The surface this nanobody covered was a patch of helices and neighbouring loops on a bacterial methyltransferase type 11 domain-containing protein. All structures and binding outcomes here were predicted from modelled complexes, not measured.

Target sequence: MTTPNQHWNKIFSSKTDPDLGWYEGDASQTLKFLDLIPLGEAVTIFLPGAGTSVLVDELLARGHKLILNDISDEALNKLKSRIGMNDRIIWLHHDISKPLSDDLPQADIWIDRAVLHFLLEETAIQGYFANLHSAIHKGGYALLAEFSTSGAPKCAGLELHLYSVEEMAERMGVEFKLVTHENFTFINPFGDPRPYIYALFRKYDG

Starting nanobody: DVQLQESGGGLVQAGGSLRLSCAASGSLLSFLYVGWWRQAPGKEREFVARILAGGKIDLADSVKGRFTISIDSAENTLALQMNRLKPEDTAVYYCFAQGSKQYWGQGTQVTVSS

A model of the two together, with the target as the first chain:
């Protein structure tokens, strides 16, 4: 049985970024939601399953500190080669469904695009949300962007857990309030439509 | 489908202690987290304490150093030890469990007299 790390390493080692079915040539859809957050200064942003995302480059250009997570060390190595050394980055080779180290700093914003929906088992989903809950400061934000319930049941050869905004809100728990959401059909590099649900949540600050 | 039942509430003088208990019909260890909220008259329900899967404990700032939360896995009960109680701790205390759905107990009254 192929482990998740082995599966993703094979993909990232065998394909260039534009050949990935989730590849975005720019991060404008995600940045649209980030721009709704009232930020007066640079913040710390946690990216689970960062892959080789170009969002990283935009966030660094804005002066943010980043925690870049992926289960694939190949993805992280490709990203390191593109970005270079940067003292504002914490690199985290880790299964995001498993407990994070208590030594990690908390973040102001959690941004997930196309990571949560690969978790099928309830224990794994609960592990993900446990990490999300512990990683975000009071008053912080979480942006979740996953395949919507109208989306395809598979991606990258894997079964998916499709999301509605209602299920996202229920799983986030009472400590988070839904700020806004949007159904968005991503057109992948091959021209295929991929329906997503984007939902921005704010963690209660009291 | 999951039922939560609180016990241990009552009347106590300021400076006193109470221990709340919550029994669950399903394993408390199977949830994302379990915890306590409270609601004072005329106010919104507010967070008190929780234990996440994996054991991390979060406490509201207003109760840090005074309240302790724990799970007895053998008894399948969630406990809230409340020390150095203040009149502002007066509220209905609710047991809460978060899984794929949210489950609330019926609440137990805690009254702290001055």
């Amino acid at each position: 049985m192929t482990t998740p790390n082995q599966h993703w390493n094979k993909i990232f080692s065998s394909k260039t970024d534009p050949d990935l079915g989730w590849y975005e040539g720019d991060a404008s859809q995600t940045l649209k939601f980030l721009d709704l957050i009232p930020l007066g200064e640079a913040v710390t942003i946690f990216l689970p399953g960062a892959g080789t995302s170009v969002l990283v480059d935009e966030l660094l250009a804005r002066g943010h500190k980043l925690i870049l997570n992926d289960i694939s060390d190949e993805a992280l190595n490709k990203l390191k080669s593109r970005i270079g050394m940067n003292d504002r980055i914490i690199w985290l080779h880790h299964d995001i469904s498993k407990p994070l180290s208590d030594d990690l700093p908390q973040a102001d914003i959690w941004i997930d695009r196309a990571v949560l929906h690969f978790l099928l088992e309830e224990t794994a989903i609960q592990g993900y949300f446990a990490n999300l809950h512990s990683a975000i400061h009071k008053g912080g934000y979480a942006l979740l962007a996953e395949f919507s319930t109208s989306g395809a049941p598979k991606c990258a050869g894997l079964e998916l857990h499709l999301y509605s905004v209602e299920e996202m809100a229920e799983r986030m728990g009472v400590e988070f309030k839904l700020v806004t959401h949007e159904n968005f059909t991503f057109i992948n590099p091959f021209g295929d439509p991929r329906p997503y649900i984007y939902a921005l949540f704010r963690k209660y600050d009291g | 489908d999951v039922q939560l039942q609180e016990s241990g509430g009552g009347l106590v003088q300021a400076g006193g202690s109470l221990r709340l208990s919550c029994a669950a019909s399903g394993s408390l260890l199977s949830f994302l987290y379990v915890g306590w909220w409270r609601q004072a008259p005329g106010k919104e329900r507010e967070f008190v304490a929780r234990i996440l899967a994996g054991g991390k404990i979060d406490l509201a700032d207003s109760v840090k150093g005074r309240f302790t939360i724990s799970i007895d896995s053998a008894e399948n009960t969630l406990a809230l030890q409340m020390n150095r109680l203040k009149p502002e701790d007066t509220a209905v205390y609710y047991c809460f469990a978060q899984g794929s759905k949210q489950y609330w107990g019926q609440g137990t009254q805690v009254t702290v007299s001055s």

Numbering runs sequentially along each chain, without an antibody scheme. Every mutation was in the nanobody, and each mutant was compared with the baseline, the best design up to that point.

## Mutant 1: Y33H

Tyr33 in CDR1 lay against the target's His133 and Glu175 and hydrogen-bonded to the latter. Introducing Y33H was predicted to lower binding, so the baseline stood. No reliable pose emerged, but the shorter histidine may have been unable to span both partners.

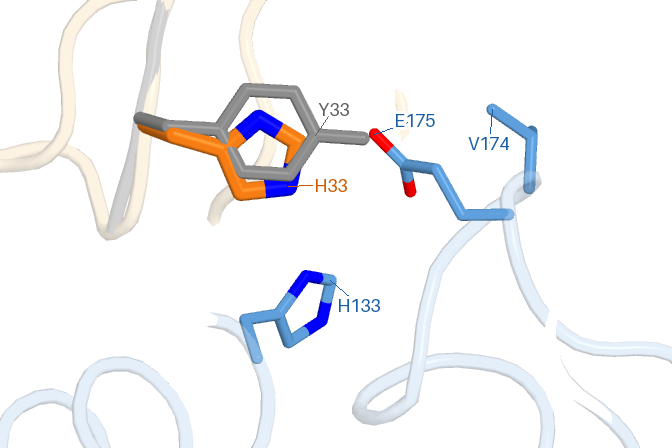
Y33H overlaid on the earlier pose near His133, Val174 and Glu175, with the old side chain gray, the new one orange and target residues blue. Dashes in these pictures mark polar contacts in a single prediction; the discussion ignores those that don't recur across predictions.

## Mutant 2: F96I

Phe96 in CDR3 rested on the target's Val174. In the model, F96I performed better than the baseline and replaced it. Isoleucine kept that contact, while the binder's Trp104 reached Val174, its Gln102 met Gly173 and its Leu52 left Ala130. A smaller hydrophobic side chain probably let its neighbours settle closer.

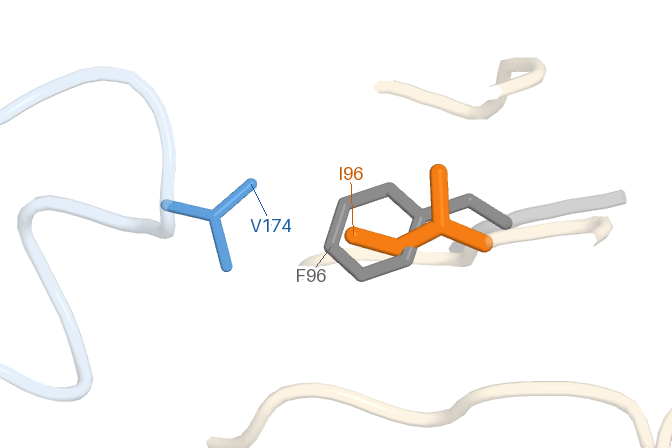
F96I beside the target's Val174.

## Mutant 3: F31K/Q98S

Phe31 in CDR1 only grazed the target's Gln126, while Gln98 in CDR3 touched Gly173 and hydrogen-bonded to the Glu170 backbone. For F31K/Q98S, predicted affinity declined sharply, and the complex could not be placed with confidence. Serine may have been too short to reach the target, though either mutation could have been responsible.

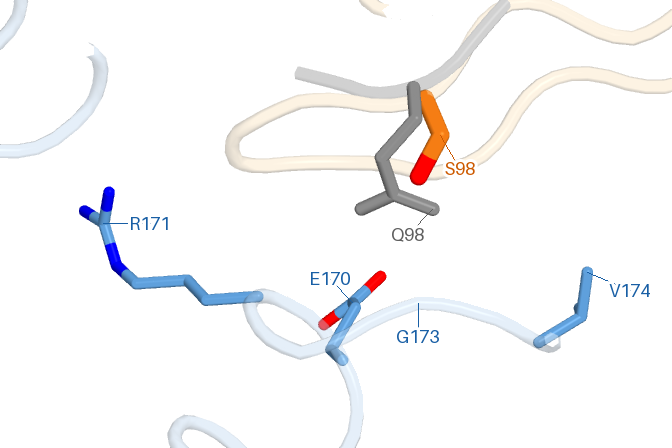
Q98S overlaid on the earlier pose near target residues Glu170, Arg171, Gly173 and Val174.

## Mutant 4: S30N/G99F

Ser30 in CDR1 made a backbone hydrogen bond to the target's Gln126, and Gly99 in CDR3 brushed Gln126 and Arg171. Introducing S30N/G99F cut predicted binding substantially and left the pose uncertain. Replacing glycine with a bulky ring can crowd or strain a loop, but the two effects were not separated.

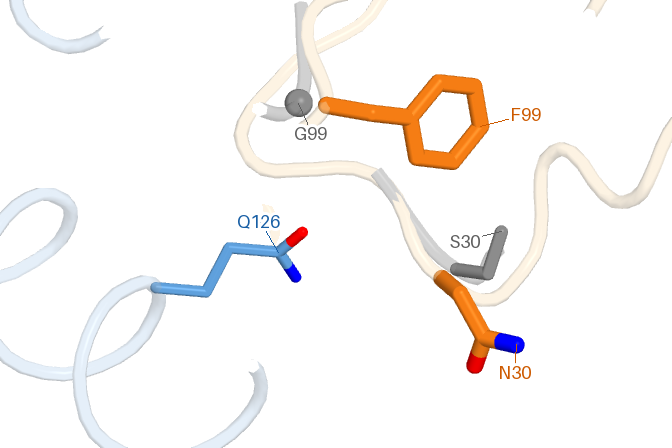
S30N/G99F overlaid on the earlier pose near the target's Gln126.

## Mutant 5: Q102G

Gln102 in CDR3 leaned on the target's Gly173. Against the target, Q102G was predicted to perform far worse than the baseline. There was no trustworthy pose to inspect, but removing the side chain plausibly gave up packing and loosened the loop.

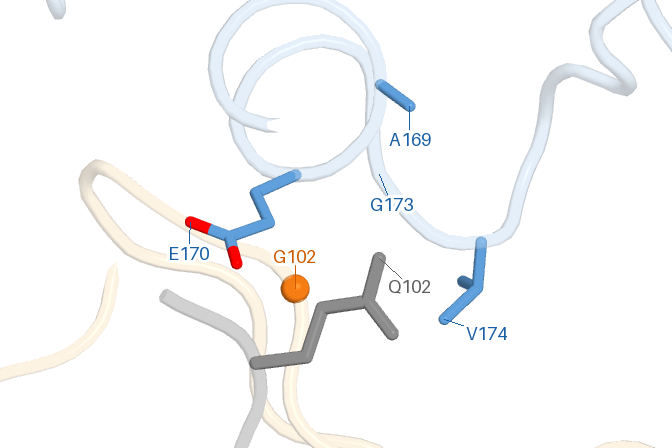
Q102G near target residues Ala169, Glu170, Gly173 and Val174.

## Mutant 6: Y33H

This mutation came up again, now alongside Ile96, where the binder's Tyr33 contacted only the target's His133. Predicted affinity fell steeply, again without a dependable pose. Since this baseline lacked the hydrogen bond to Glu175, tyrosine's larger ring probably mattered in its own right.

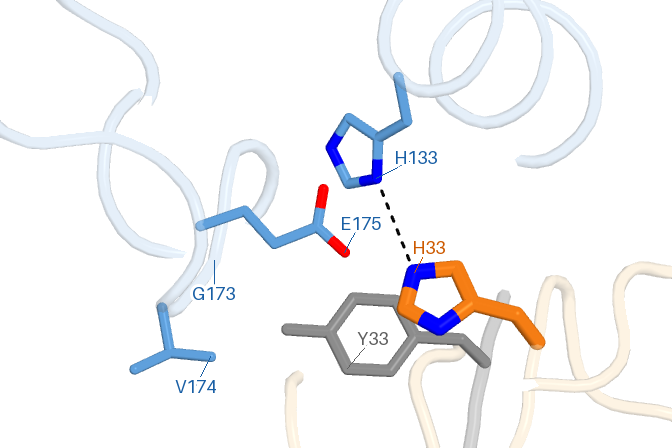
Y33H near target residues His133, Gly173, Val174 and Glu175.

## Mutant 7: F31P/K101D

The binder's Phe31 skimmed the target's Gln126, and Lys101 in CDR3 lay against Glu170. Introducing F31P/K101D was predicted to weaken binding greatly, and no convincing pose was found. Aspartate could have been repelled by Glu170, proline could have distorted CDR1, or both.

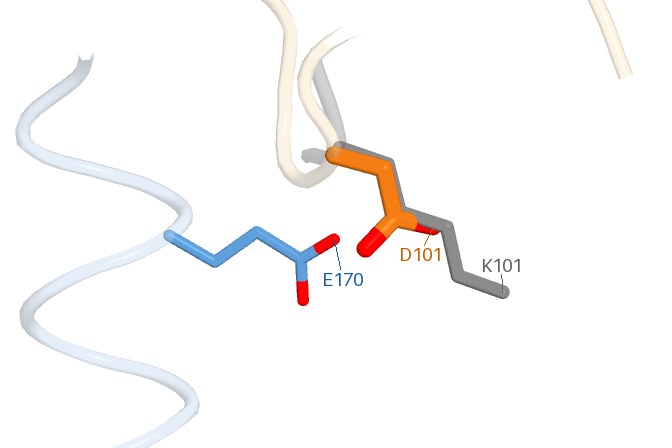
K101D overlaid on the earlier pose beside the target's Glu170.

## Mutant 8: G55S

Gly55 in CDR2 had no consistent contact with the target. G55S performed far better than the baseline in the prediction and was carried forward with F96I. Serine made no steady contact either, although the binder's Leu52 gained one with Ser134. The contacts hardly explained so large a gain; serine may have steadied the loop.

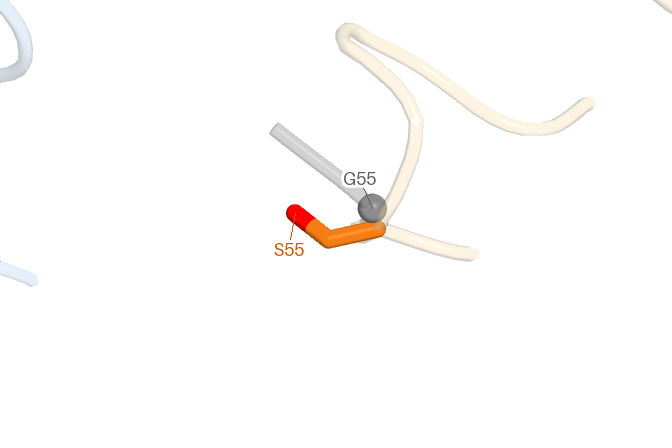
G55S, with no target residue close enough to be drawn.

## Mutant 9: R50N/A53F

In CDR2, Arg50 hydrogen-bonded to the target's His133 and formed a salt bridge with Glu175, but also sat near the like-charged Lys203. Ala53 barely reached Ala130. For R50N/A53F, predicted affinity improved, and both mutations joined the baseline.

Asn50 hydrogen-bonded to Glu175 without bringing a charge near Lys203, and Phe53 spread across Pro99, Gly127, Ala130 and Asn131. The binder's framework residues Trp37 and Phe47 picked up Tyr204, while its Leu32 lost Phe129 and Ala130 and its Asp61 lost a salt bridge to Lys138. Better packing and less repulsion were both plausible, and this pair could not distinguish them.

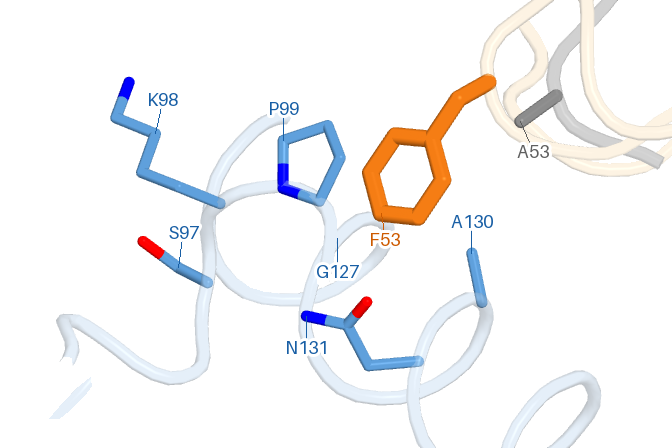
A53F among target residues Pro99, Gly127, Ala130 and Asn131.

## Mutant 10: N50R/F53R

The binder's Asn50 was bonded to Glu175, and its Phe53 covered the patch around Pro99. Introducing N50R/F53R lowered predicted binding severely. Arg50 regained its old contacts and its proximity to Lys203, while Arg53 held only Ala130, and the binder's Trp37 lost Tyr204. A flexible, charged chain was probably a poor substitute for the ring, though position 50 may have contributed.

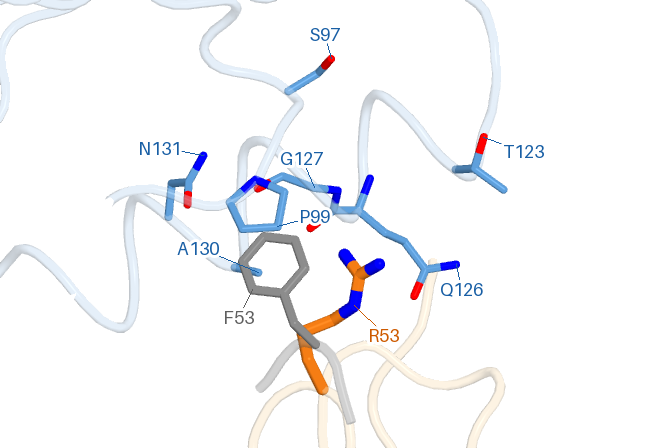
F53R near target residues Pro99, Gly127, Ala130 and Asn131.

## Mutant 11: I96L

The binder's Ile96 sat against the target's Val174. I96L was predicted to perform on par with the baseline and was not kept. Leucine made only glancing contact, and the binder's Phe47 lost its backbone bond to Tyr204, but its Gln102 gained a bond to the Glu170 backbone. These changes may have balanced out.

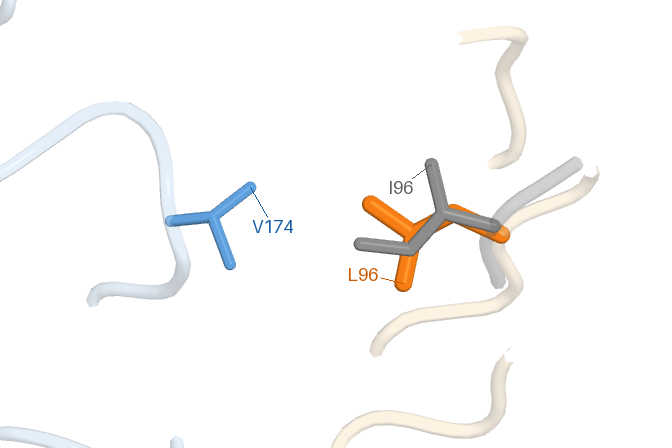
I96L beside the target's Val174.

## Mutant 12: F53W

The binder's Phe53 covered Pro99, Gly127, Ala130 and Asn131. For F53W, modelled affinity declined sharply. Tryptophan reached Lys98 but left Asn131, and hydrogen bonds disappeared from the binder's Ser30 to Gln126, Lys56 to Leu100 and Ser100 to Glu122. The larger ring seemed to nudge all three loops out of position.

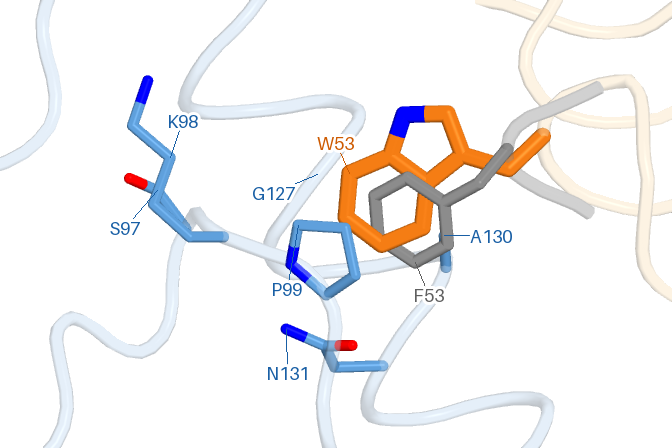
F53W near target residues Lys98, Pro99, Gly127, Ala130 and Asn131.

## Mutant 13: D58Q/Q102M

Asp58 in CDR2 formed a salt bridge with the target's Lys138, and the binder's Gln102 touched Gly173. Introducing D58Q/Q102M left predicted binding essentially intact, and the baseline stayed. Gln58 lost the bridge and only grazed the target, while Met102 lay along Glu170, Gly173 and Val174 and made a backbone hydrogen bond to Glu170. That extra contact may have offset the loss.

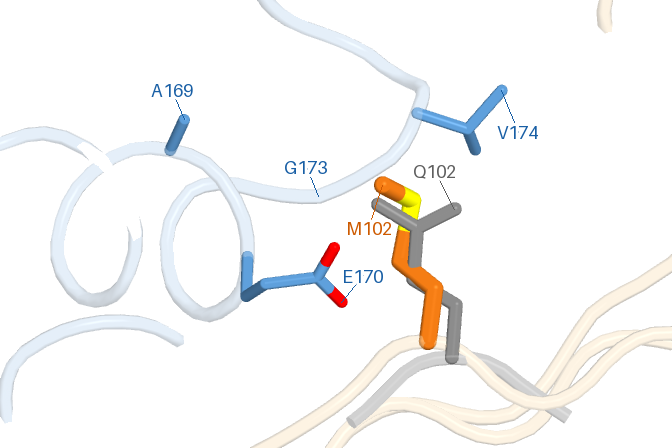
Q102M near target residues Ala169, Glu170, Gly173 and Val174.

## Mutant 14: S30Q

The binder's Ser30 held the target's Gln126 through a backbone hydrogen bond. In the model, S30Q performed about as well as the baseline and was not adopted. Glutamine kept the same bond, as one might expect of a contact that did not use the binder's side chain.

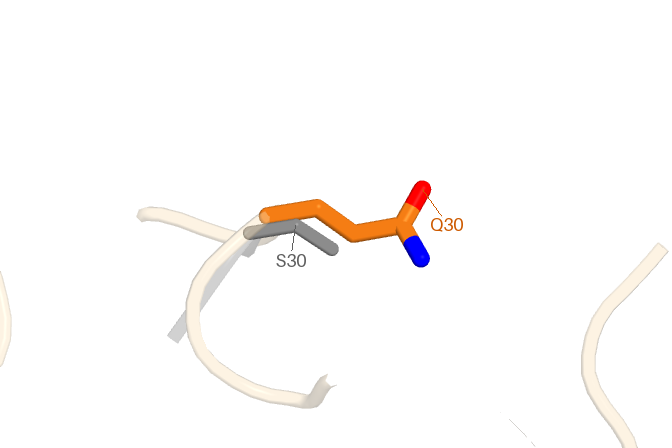
S30Q, with no target residue near enough to be drawn.

## Mutant 15: Q98W

The binder's Gln98 rested on the target's Gly173. For Q98W, predicted affinity dropped a long way. Tryptophan added Val174, and the binder's Asp61 regained Lys138, but its Ser30 lost Gln126 and both Trp37 and Phe47 lost contacts with Tyr204. The bulk probably shifted the nanobody, costing more than it gained locally.

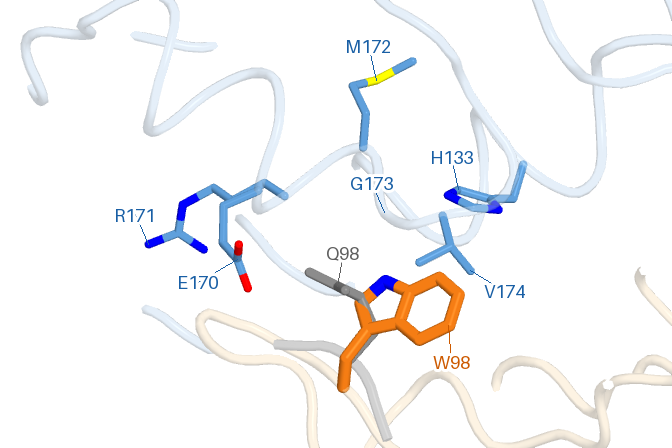
Q98W near target residues Glu170, Arg171, Gly173 and Val174.

## Mutant 16: F53H

In the baseline, the binder's Phe53 stretched from Pro99 to Asn131. Introducing F53H was predicted to lower binding. Histidine retained only Ala130, and the binder's bonds from Lys56 to Leu100 and Ser100 to Glu122 were lost. With tryptophan also falling short, this patch appeared to favour a nonpolar ring of phenylalanine's size.

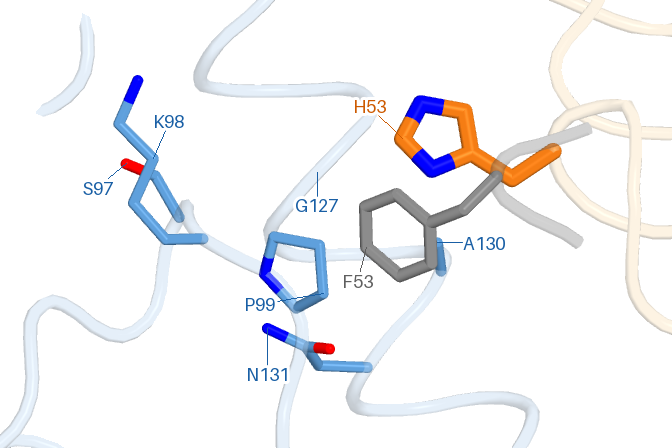
F53H near target residues Pro99, Gly127, Ala130 and Asn131.

## Mutant 17: L32Y/Q98N

Leu32 in CDR1 touched the target's Gln126 and made a backbone bond to it, while the binder's Gln98 contacted Gly173. L32Y/Q98N was predicted to perform on par with the baseline, which stayed. Tyr32 added Phe129, Ala130 and His133 and bonded to the Arg171 and Met172 backbone, while Asn98 bonded to the Glu170 and Arg171 backbone. However, the binder's Leu52 lost Ala130 and its Ile96 lost Val174, perhaps cancelling those gains.

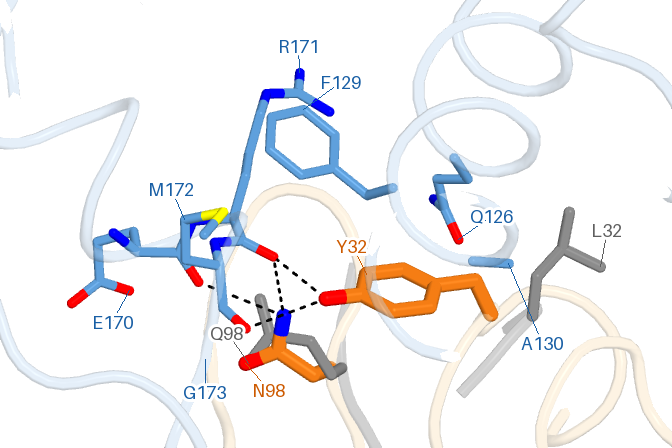
L32Y/Q98N near target residues Gln126, Phe129, Ala130, Glu170, Arg171 and Met172.

## Mutant 18: D58V

The binder's Asp58 paired with the target's Lys138. For D58V, predicted affinity declined steeply, with no reliable pose. Losing the salt bridge may not have been the whole explanation, since glutamine was tolerated alongside Q102M. A branched, nonpolar side chain may simply have suited this polar spot badly.

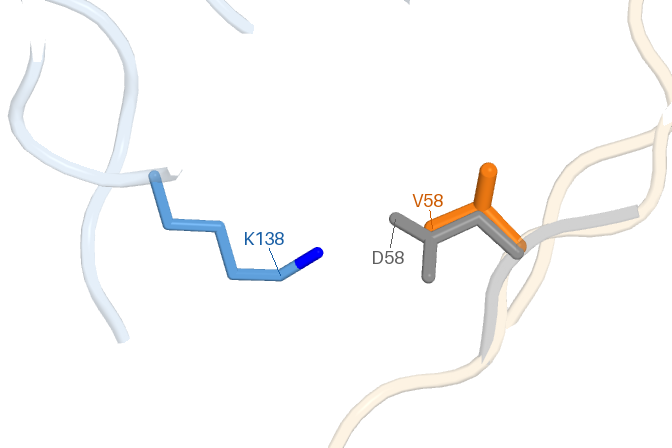
D58V overlaid on the earlier pose beside the target's Lys138.

## The best design and what the target favoured

The best design was mutant 9, carrying R50N/A53F/G55S/F96I. It had a confidently modelled interface and was predicted to bind far better than the starting nanobody.

Final nanobody: DVQLQESGGGLVQAGGSLRLSCAASGSLLSFLYVGWWRQAPGKEREFVANILFGSKIDLADSVKGRFTISIDSAENTLALQMNRLKPEDTAVYYCIAQGSKQYWGQGTQVTVSS

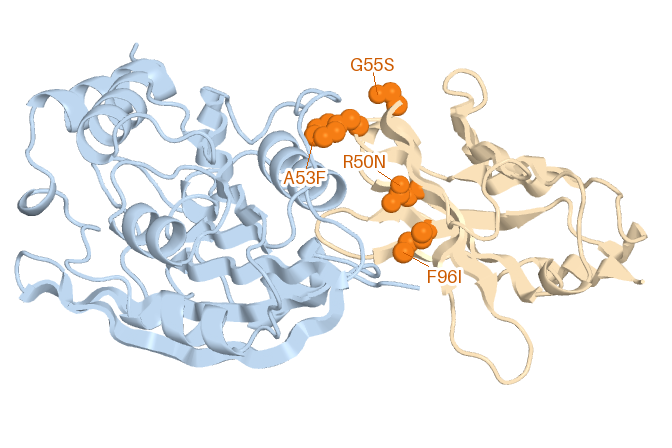
The final complex, with the target pale blue, the binder pale orange and side chains that differ from the start as orange spheres.

The predictions favoured phenylalanine at binder position 53, covering the target's Pro99, Gly127, Ala130 and Asn131, and tyrosine at 33, against His133 and Glu175. Near Val174, they preferred a medium aliphatic side chain at 96, with isoleucine and leucine about equal. Serine at 55 helped greatly without steady contact. Asparagine at 50 suited Glu175, although its benefit was never isolated.

Beside the target's Gly173, the models favoured keeping an amide at 98 and a side chain of glutamine's or methionine's length at 102. Position 58 appeared to need a polar residue, with aspartate pairing with Lys138. Backbone bonds from CDR1 to Gln126 and framework contacts with Val174, Glu175 and Tyr204 completed the core of the interface.

The predictions argued against histidine at 33 or 53, tryptophan at 53 or 98, valine at 58 and glycine at 102. Extra bulk was a poor trade wherever it came at the cost of hydrogen bonds elsewhere on the interface.